The target is a MerR family transcriptional regulator from Cyanophyceae.

Target sequence: MVTTEMKGLLKIGEVAAVSHLPIKTIRYYEEIGLLTPAVRRSEANYRLFEPNVLGRLAFIKRSQSLGLSLREIQEILAVHDQGQLPCDDVKQNLQQKVQ

Starting antibody Fv, numbered sequentially along each chain: VH: QVQLVQSGAEVKKPGASVKVSCKASGYTISIFFFSWVRQAPGQGLEWMGVILSARRTQYAQKLQGRVTMTTDTSTSTAYMELRSLRSDDTAVYYCARQRFNYLHVWGQGTTVTVSS VL: DIQMTQSPSSLSASVGDRVTITCRASEDIYAVLSWYQQKPGKAPKLLIYAASFLLTGVPSRFSGSGSGTDFTLTISSLQPEDFATYYCQQFKDPSTFGQGTKLEIK

Here is the predicted structure of the unmutated complex.
Amino acid sequence: MVTTEMKGLLKIGEVAAVSHLPIKTIRYYEEIGLLTPAVRRSEANYRLFEPNVLGRLAFIKRSQSLGLSLREIQEILAVHDQGQLPCDDVKQNLQQKVQ
Amino acid sequence: QVQLVQSGAEVKKPGASVKVSCKASGYTISIFFFSWVRQAPGQGLEWMGVILSARRTQYAQKLQGRVTMTTDTSTSTAYMELRSLRSDDTAVYYCARQRFNYLHVWGQGTTVTVSS
Amino acid sequence: DIQMTQSPSSLSASVGDRVTITCRASEDIYAVLSWYQQKPGKAPKLLIYAASFLLTGVPSRFSGSGSGTDFTLTISSLQPEDFATYYCQQFKDPSTFGQGTKLEIK
């Protein structure tokens, strides 16, 4: 539940408009787990996206242009996501204490 | 802990080629991008290109045709070769591990001097 | 290619000052921007990725903000070890660096 922190979250149509990707492409990427860390759920269970999904989509697009398959991209993103945080809650708490 | 160790300084004449190596430790090279960045004396950073594998490269437009980036996964080593050297190719050449959309870990740099 | 323009090219400041460095992209790069610190004779070090996320171990006096085309690096209270050149980098496609901002401590 993140209703108090939903400012700046994007609907799938807004993501599609800015990224110049079809809505069905973004939905497919989400369904296969490429966008998971940037996806949030409203109380009504609608998909919402962190603005950082745009940089993630740019990475996916660039990697595909280099000839990577979506499976290869998924492996890279999985390593990236693990290496950024031991877990999201711990890193967020540490950032709050420092700031 | 990931480390990148680069080959030593090179002195070359115009028209020659140079091949710089970058050995990685602590991770599997075949899944990660390596970027190469150079810096001429007193100048800023210039992105040269990126490689994931021998077939998956993107080079800066200004270097197309003169640069080749390769990897050897058996030794966890990335290579950058620059051909037809000119005096304005004198620079420190860095390799860097690209992580997602940023350059996280950098090698110590390799000085290449091109002089007649 | 996407051009990145930093301002100022150089500045002098005193320990304890708040310092602001800006970076402008020639087109929308979302938040696909990183900040690096480079001291003389050393390789660059990553400070901030995705415009505003501090790399673990970077002092909290560093912060980044912005999205789209206008980005800012701020040092809230300058320390002697912050004397360096700072670079922004976009990685939307293909990657380019800003020309750098040399920060001199008075």
């Amino acid at each position: 539940m993140v209703t108090t922190e939903m400012k700046g979250l994007l609907k799938i149509g807004e993501v599609a408009a800015v990224s110049h990707l079809p809505i069905k492409t973004i939905r497919y990427y989400e369904e296969i787990g490429l966008l998971t860390p940037a996806v949030r759920r409203s109380e009504a269970n609608y998909r919402l996206f962190e603005p950082n999904v745009l940089g993630r989509l740019a990475f996916i697009k660039r990697s595909q242009s280099l000839g990577l398959s979506l499976r290869e991209i998924q492996e890279i993103l999985a390593v990236h996501d693990q290496g950024q945080l031991p877990c999201d809650d711990v890193k967020q708490n540490l950032q709050q204490k420092v700031q | 802990q990931v480390q990148l160790v680069q080959s030593g300084a090179e002195v070359k004449k115009p028209g020659a080629s140079v091949k710089v190596s970058c050995k990685a430790s602590g991770y599997t090279i075949s899944i990660f991008f390596f970027s190469w960045v150079r810096q001429a004396p007193g100048q800023g950073l210039e992105w040269m290109g990126v490689i994931l594998s021998a077939r998956r490269t993107q080079y800066a437009q200004k270097l197309q045709g003169r640069v080749t980036m390769t990897t050897d996964t058996s030794t966890s080593t990335a290579y950058m070769e620059l051909r037809s050297l000119r005096s304005d190719d004198t620079a420190v050449y860095y390799c860097a591990r690209q992580r997602f959309n940023y350059l996280h870990v950098w090698g110590q740099g390799t000085t290449v001097t091109v002089s007649s | 290619d996407i051009q990145m323009t930093q301002s100022p090219s150089s500045l002098s400041a005193s320990v304890g000052d708040r310092v602001t460095i800006t970076c402008r992209a020639s087109e929308d790069i979302y938040a696909v921007l990183s900040w690096y610190q480079q001291k003389p004779g050393k390789a660059p070090k990553l400070l901030i990725y995705a415009a505003s996320f501090l790399l673990t171990g970077v002092p909290s006096r560093f912060s980044g903000s912005g999205s789209g085309t206008d980005f800012t690096l701020t040092i809230s209270s300058l320390q002697p070890e912050d004397f360096a050149t700072y670079y922004c980098q976009q990685f939307k496609d293909p990657s380019t660096f800003g020309q750098g901002t040399k920060l001199e401590i008075k």

All structures and binding outcomes here are computed, and none has been measured.

Round 1 makes the swap H:N101R in CDR-H3, and predicted affinity falls sharply. (H: and L: mark the antibody's heavy and light chains, and unprefixed residues are the target's.) The asparagine rests against F59 and hydrogen bonds to R62 and the backbone of G55. With arginine, no reliable pose emerges. A long, positive side chain probably fits poorly so close to R62, and the starting design stays.

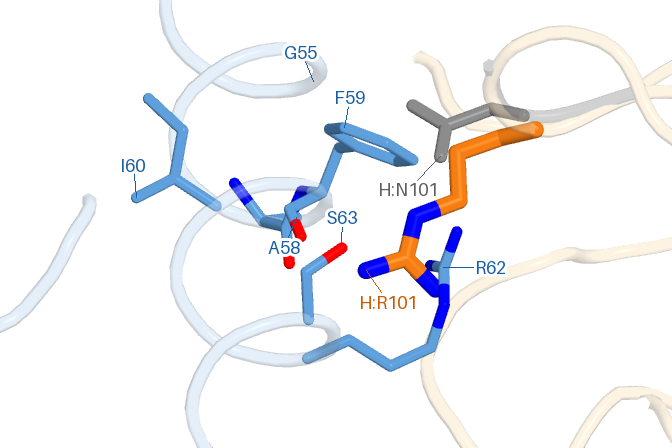
H:N101R on the earlier pose near G55, F59 and R62, with the old side chain gray, the new one orange and target residues blue. The close-ups each come from a single predicted structure, whose polar contacts are dashed; only those that persist from model to model count as bonds in the text.

In round 2, H:R99K is predicted to be tolerated, with essentially no change in binding. This CDR-H3 arginine hydrogen bonds to the backbone of V79, whereas lysine finds no stable contact in a shifted pose. That bond seems dispensable here, but with nothing gained, the arginine is kept.

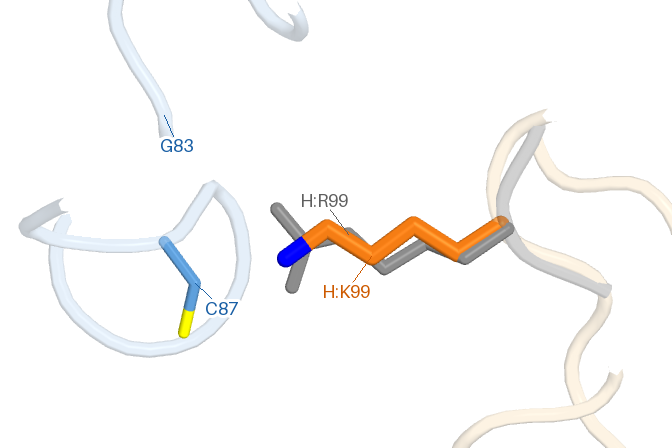
H:R99K near G83 and C87, with the old binder laid onto the new pose.

Round 3 combines H:L52Y, H:F100Y and L:Y30Q, and predicted affinity is lower. H:Y52 adds I76 to the leucine's contact with L68. H:Y100 hydrogen bonds to R56 and H80 but stops packing against R56. L:Q30 trades the tyrosine's L54 contact and its bond to the V18 backbone for contact and a bond with H20. The pose shifts, and L:F91 loses its packing on R62. No single swap can be blamed, and all are dropped.

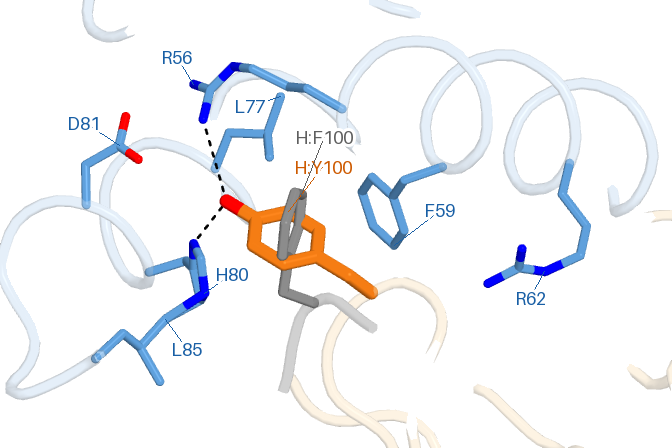
H:F100Y among R56, F59, R62, L77 and H80.

Round 4 tries H:I31F in CDR-H1, which is predicted to boost binding. Isoleucine touches I76, while phenylalanine reaches both I76 and E72. The broader ring plausibly covers more of this helix, outweighing what the shifted pose gives up: H:F33 against L68, L:V32 against G55, and the bond from H:R56 to the G67 backbone. This becomes the best design so far.

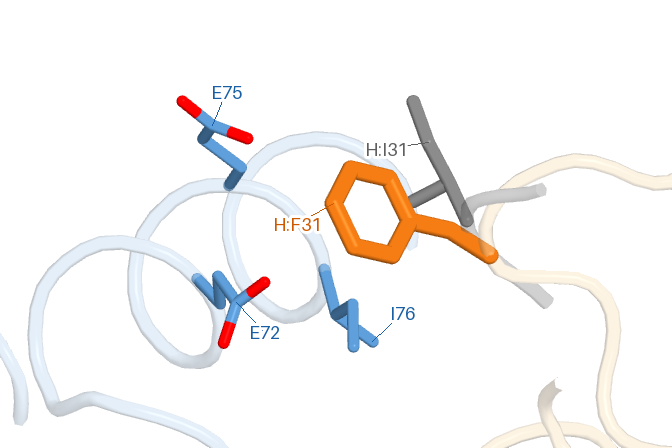
H:I31F beside E72, E75 and I76.

With L:Y30S in round 5, predicted affinity falls. The CDR-L1 tyrosine lies against V18 and L54 and hydrogen bonds to the V18 backbone, but serine keeps only the V18 packing. The pose shifts, bringing new heavy-chain contacts with F59 and H80 while separating H:F31 from E72 and I76, and H:L52 from L68. Serine seems too short to brace this edge of the site, so the tyrosine stays.

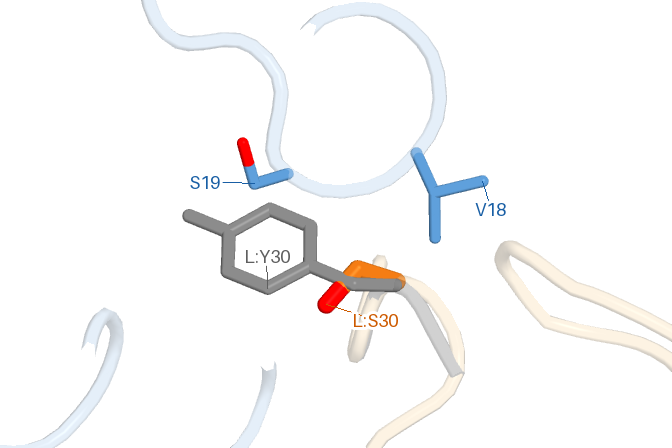
L:Y30S near V18 and S19, with the old binder laid onto the new pose.

Round 6 tests H:N101T, which is predicted to be severely damaging. Threonine merely rests on G55, without asparagine's hydrogen bonds to the G55 backbone and R62, and the antibody adopts a different pose. Alongside round 1, this suggests that being polar is not enough: the position needs the reach and geometry of asparagine's amide. The swap is discarded.

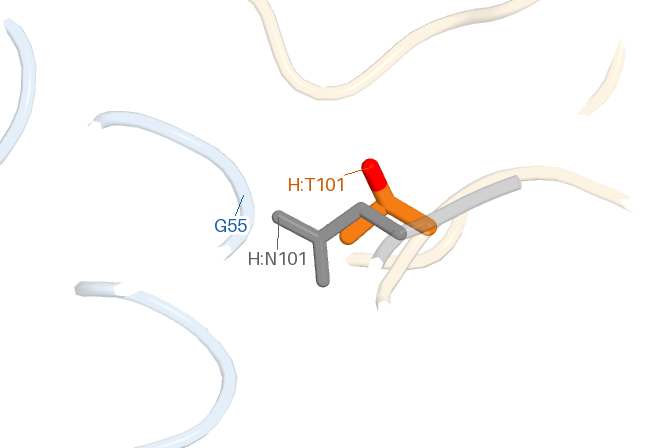
H:N101T near G55, with the old binder laid onto the new pose.

Round 7 brings together H:F33Y, H:F100Y and L:K92R, and the variant is far inferior by the score. Beforehand, H:F33 lies on I76, H:F100 nestles among R56, F59, L77 and H80, and L:K92 only grazes A58 and R62. The variant yields no dependable pose. Burying new hydroxyls against nonpolar side chains may be costly, but the swaps cannot be judged separately, and none is kept.

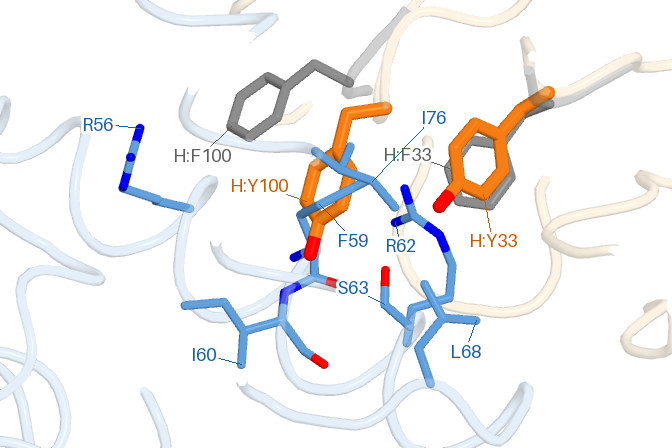
H:F100Y and H:F33Y on the earlier pose, near R56, F59, R62, L68 and I76.

In round 8, L:V32T in CDR-L1 is predicted to diminish binding. Valine hardly reaches G55, whereas threonine packs against it, and L:F91 loses its packing on R62. Threonine replaces a methyl group with a hydroxyl that finds no hydrogen bond on the target, a possible cost of the closer contact. Valine remains.

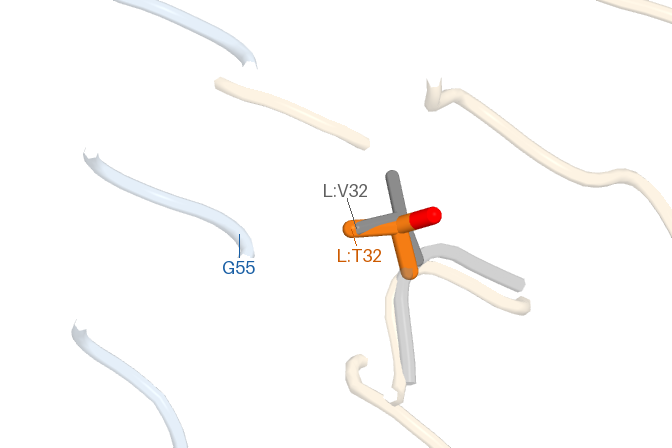
L:V32T next to G55.

Round 9 introduces H:F31R, H:N101Y and L:D28Y, and predicted affinity is much lower. H:R31 exchanges packing on E72 and I76 for a salt bridge with E75. H:Y101 lies against G55 and F59 without asparagine's hydrogen bonds, and L:Y28, like the aspartate, only brushes V18. The shifted pose restores contacts with G67 and L68 but breaks the bond from the H:F100 backbone to R62. Losing H:N101 is a likely contributor, given rounds 1 and 6. The set is dropped.

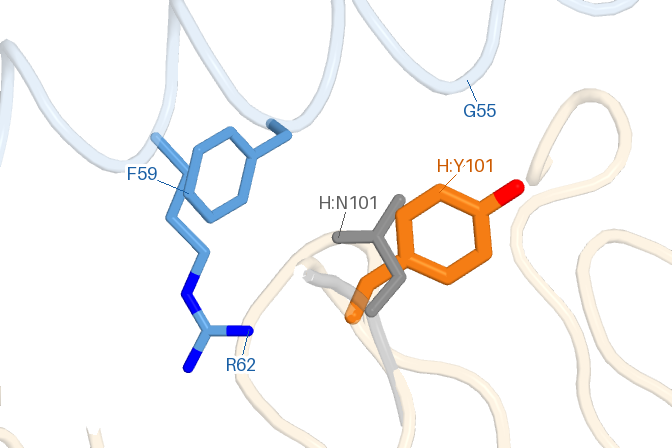
H:N101Y beside G55, F59 and R62.

Round 10 makes the swap L:K92Y in CDR-L3, and predicted affinity falls steeply. Where lysine skims A58 and R62, tyrosine packs against A58 and bonds to R62 through its backbone. L:Y30 also gains S19 and H20. However, the pose shifts, H:F31 leaves E72 and I76, and the H:F100 backbone loses R62. The light chain's gains seem to come at the heavy chain's expense, so lysine is retained.

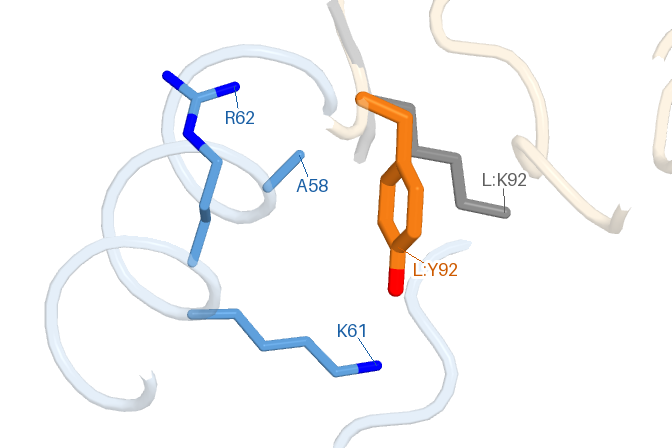
L:K92Y near A58, K61 and R62.

In round 11, H:F33N, H:R99L and H:Y102I together are predicted to be highly damaging. H:F33 had rested on I76, while H:R99 and H:Y102 had only glancing contact with H80. No trustworthy pose is found for the variant. Removing aromatic rings might cost packing or alter the loops, but the cause is unresolved, and the best design so far stands.

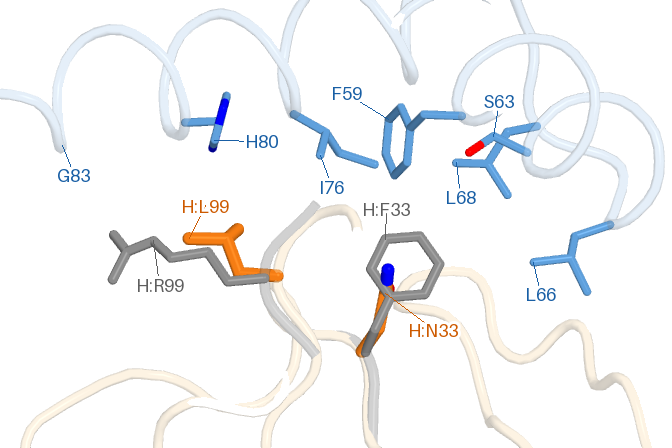
H:R99L and H:F33N on the earlier pose, near F59, L66, I76 and H80.

Round 12 combines H:F32Y, L:A31N and L:F53K, and predicted affinity rises. None of the old residues holds a steady target contact, and neither does H:Y32. L:N31 just brushes N52 and G55, L:K53 brushes N52, and H:F31 loses E72. These contacts do not explain the gain. Each swap makes the rim of the site more polar, which may suit partly exposed positions. All three are carried forward.

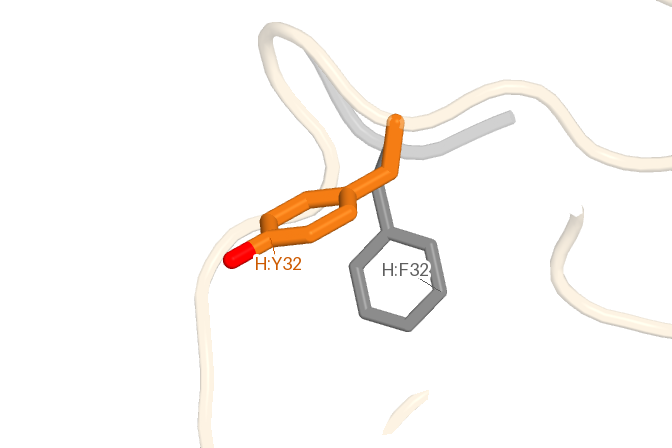
H:F32Y, with no target residue close enough to be drawn.

Round 13 tries H:H104D in CDR-H3, which is predicted to be advantageous. Neither histidine nor aspartate touches the target consistently, so any explanation is indirect, such as an effect of the negative charge on the loop's shape. This becomes the best design so far. In its model, H:F31 lies against E75 and V79, and H:R99 engages H80 and G83.

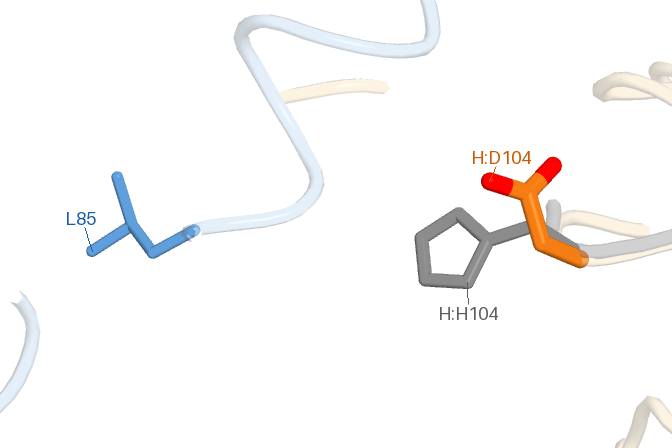
H:H104D with nearby L85.

Round 14 applies H:F31S, H:L52A and L:Y30T, and the result is inferior by the score. H:S31 keeps V79 and bonds to H80 through its backbone, but loses E75. H:A52 only skims L66 and L68, where leucine packed on L68. L:T30 holds V18 and L54 without the tyrosine's hydrogen bond. Neighbors gain contacts with H80, L68 and L66, while the L:K92 backbone loses its bond to R62. The smaller side chains probably fill the interface less well, and they are not adopted.

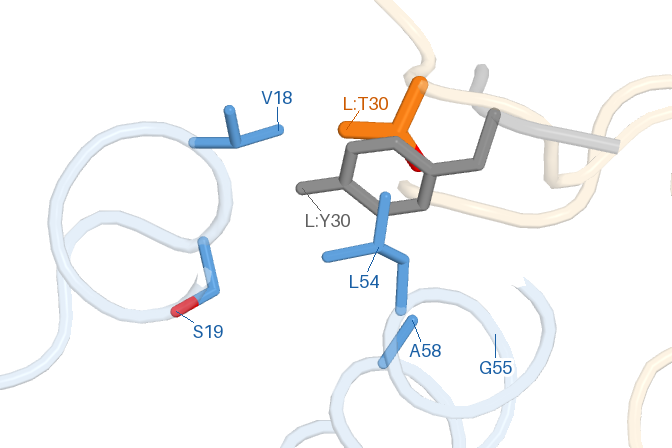
L:Y30T among V18, S19, L54, G55 and A58.

In round 15, H:R55F, H:R99E and L:Y30W are predicted to diminish binding. H:F55, like the arginine, scarcely meets L66. H:E99 gives up hydrogen bonds to H80 and the G83 backbone, bonding to the Q84 backbone and packing on G83 and L85. L:W30 preserves the tyrosine's contacts and adds S19 and A58. The pose shifts, and despite gains at H80 and L54, H:F100 loses R56 while L:K92 and L:D93 lose R62. Those central losses may outweigh the added packing. The set is left behind.

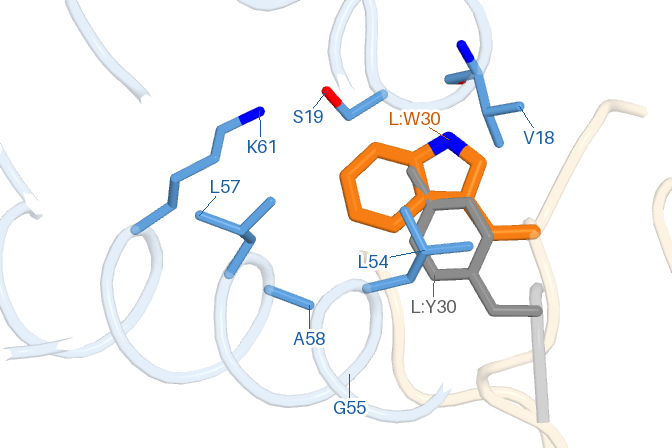
L:Y30W among V18, S19, L54 and A58.

With H:R56V, H:T57R and L:F91W in round 16, predicted affinity is far lower. H:V56 still touches L68 but cannot make arginine's salt bridge to E72 or its hydrogen bond to the G67 backbone. H:R57 remains barely in reach of L66, and L:W91 keeps the backbone bond to R62. H:Q58 gains L66, and L:K92 loses R62. The missing CDR-H2 arginine is a plausible cause, though it is not tested alone. None of the swaps is kept.

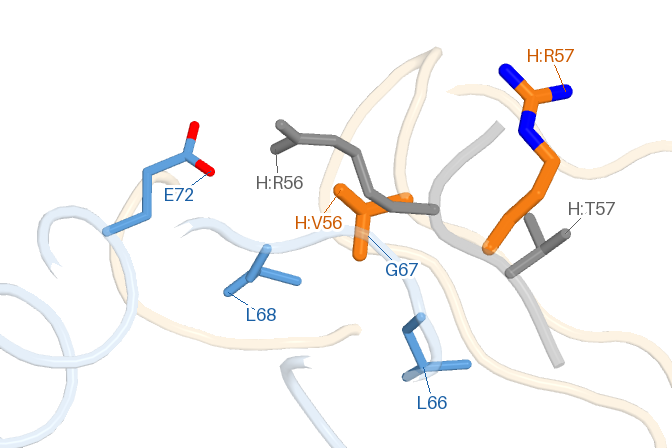
H:R56V and H:T57R near L66, G67, L68 and E72.

Round 17 joins H:F31I, H:Q98E and L:Y30S, which are predicted to be strongly damaging. H:E98 turns a faint contact with R62 into a salt bridge. H:I31 keeps V79 and gains a backbone bond to H80 but loses E75, and L:S30 retains only L54. In the shifted pose, H:N101 loses its bond to R62 and H:F100 leaves R56, despite new contacts with S65, L66 and H80. Rounds 4 and 5 already disfavor H:I31 and L:S30, so the salt bridge cannot be judged on its own. These swaps are dropped too.

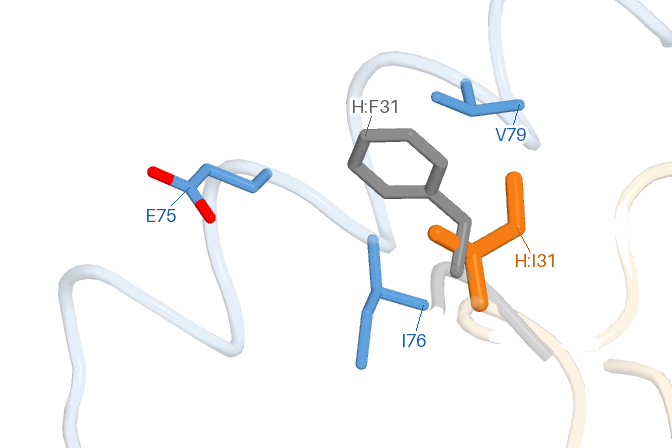
H:F31I beside E75, I76 and V79.

The overall best is the design from round 13, carrying H:I31F, H:F32Y, H:H104D, L:A31N and L:F53K. Its predicted affinity is much higher than the starting design's, and its interface is modelled with confidence.

Final sequence: VH: QVQLVQSGAEVKKPGASVKVSCKASGYTISFYFFSWVRQAPGQGLEWMGVILSARRTQYAQKLQGRVTMTTDTSTSTAYMELRSLRSDDTAVYYCARQRFNYLDVWGQGTTVTVSS VL: DIQMTQSPSSLSASVGDRVTITCRASEDIYNVLSWYQQKPGKAPKLLIYAASKLLTGVPSRFSGSGSGTDFTLTISSLQPEDFATYYCQQFKDPSTFGQGTKLEIK

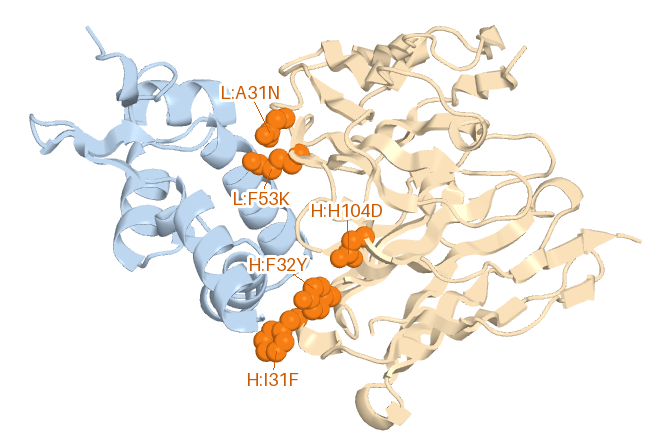
The whole final complex, with the target pale blue, the binder pale orange and side chains that differ from the start as orange spheres.

For this target, the predictions favor a small, neutral amide at H:101, bridging the G55 backbone and R62. Beside it, H:F100 packs among R56, F59, L77 and H80, while L:F91, L:K92 and L:D93 gather around R62. Aromatic side chains suit the flanks: phenylalanine at H:31 against E75 and V79, and tyrosine at L:30 against V18 and L54. The final model also uses nonpolar H:F33 and H:L52 to cover F59, L66 and L68, H:R56 to hold G67 and E72, and H:R99 to meet H80 and G83, although lysine is tolerated at H:99 in the starting design. Away from the main contacts, aspartate is favored at H:104, as are H:Y32, L:N31 and L:K53 as a group.

The predictions argue against replacing H:N101, shrinking H:F31 or L:Y30, and placing threonine at L:32 or tyrosine at L:92. The evidence against changing H:F33, H:L52, H:R56 and H:F100 is weaker because it comes only from combined swaps. A new contact is a poor guide by itself, especially when it comes with a loosened hold on R62.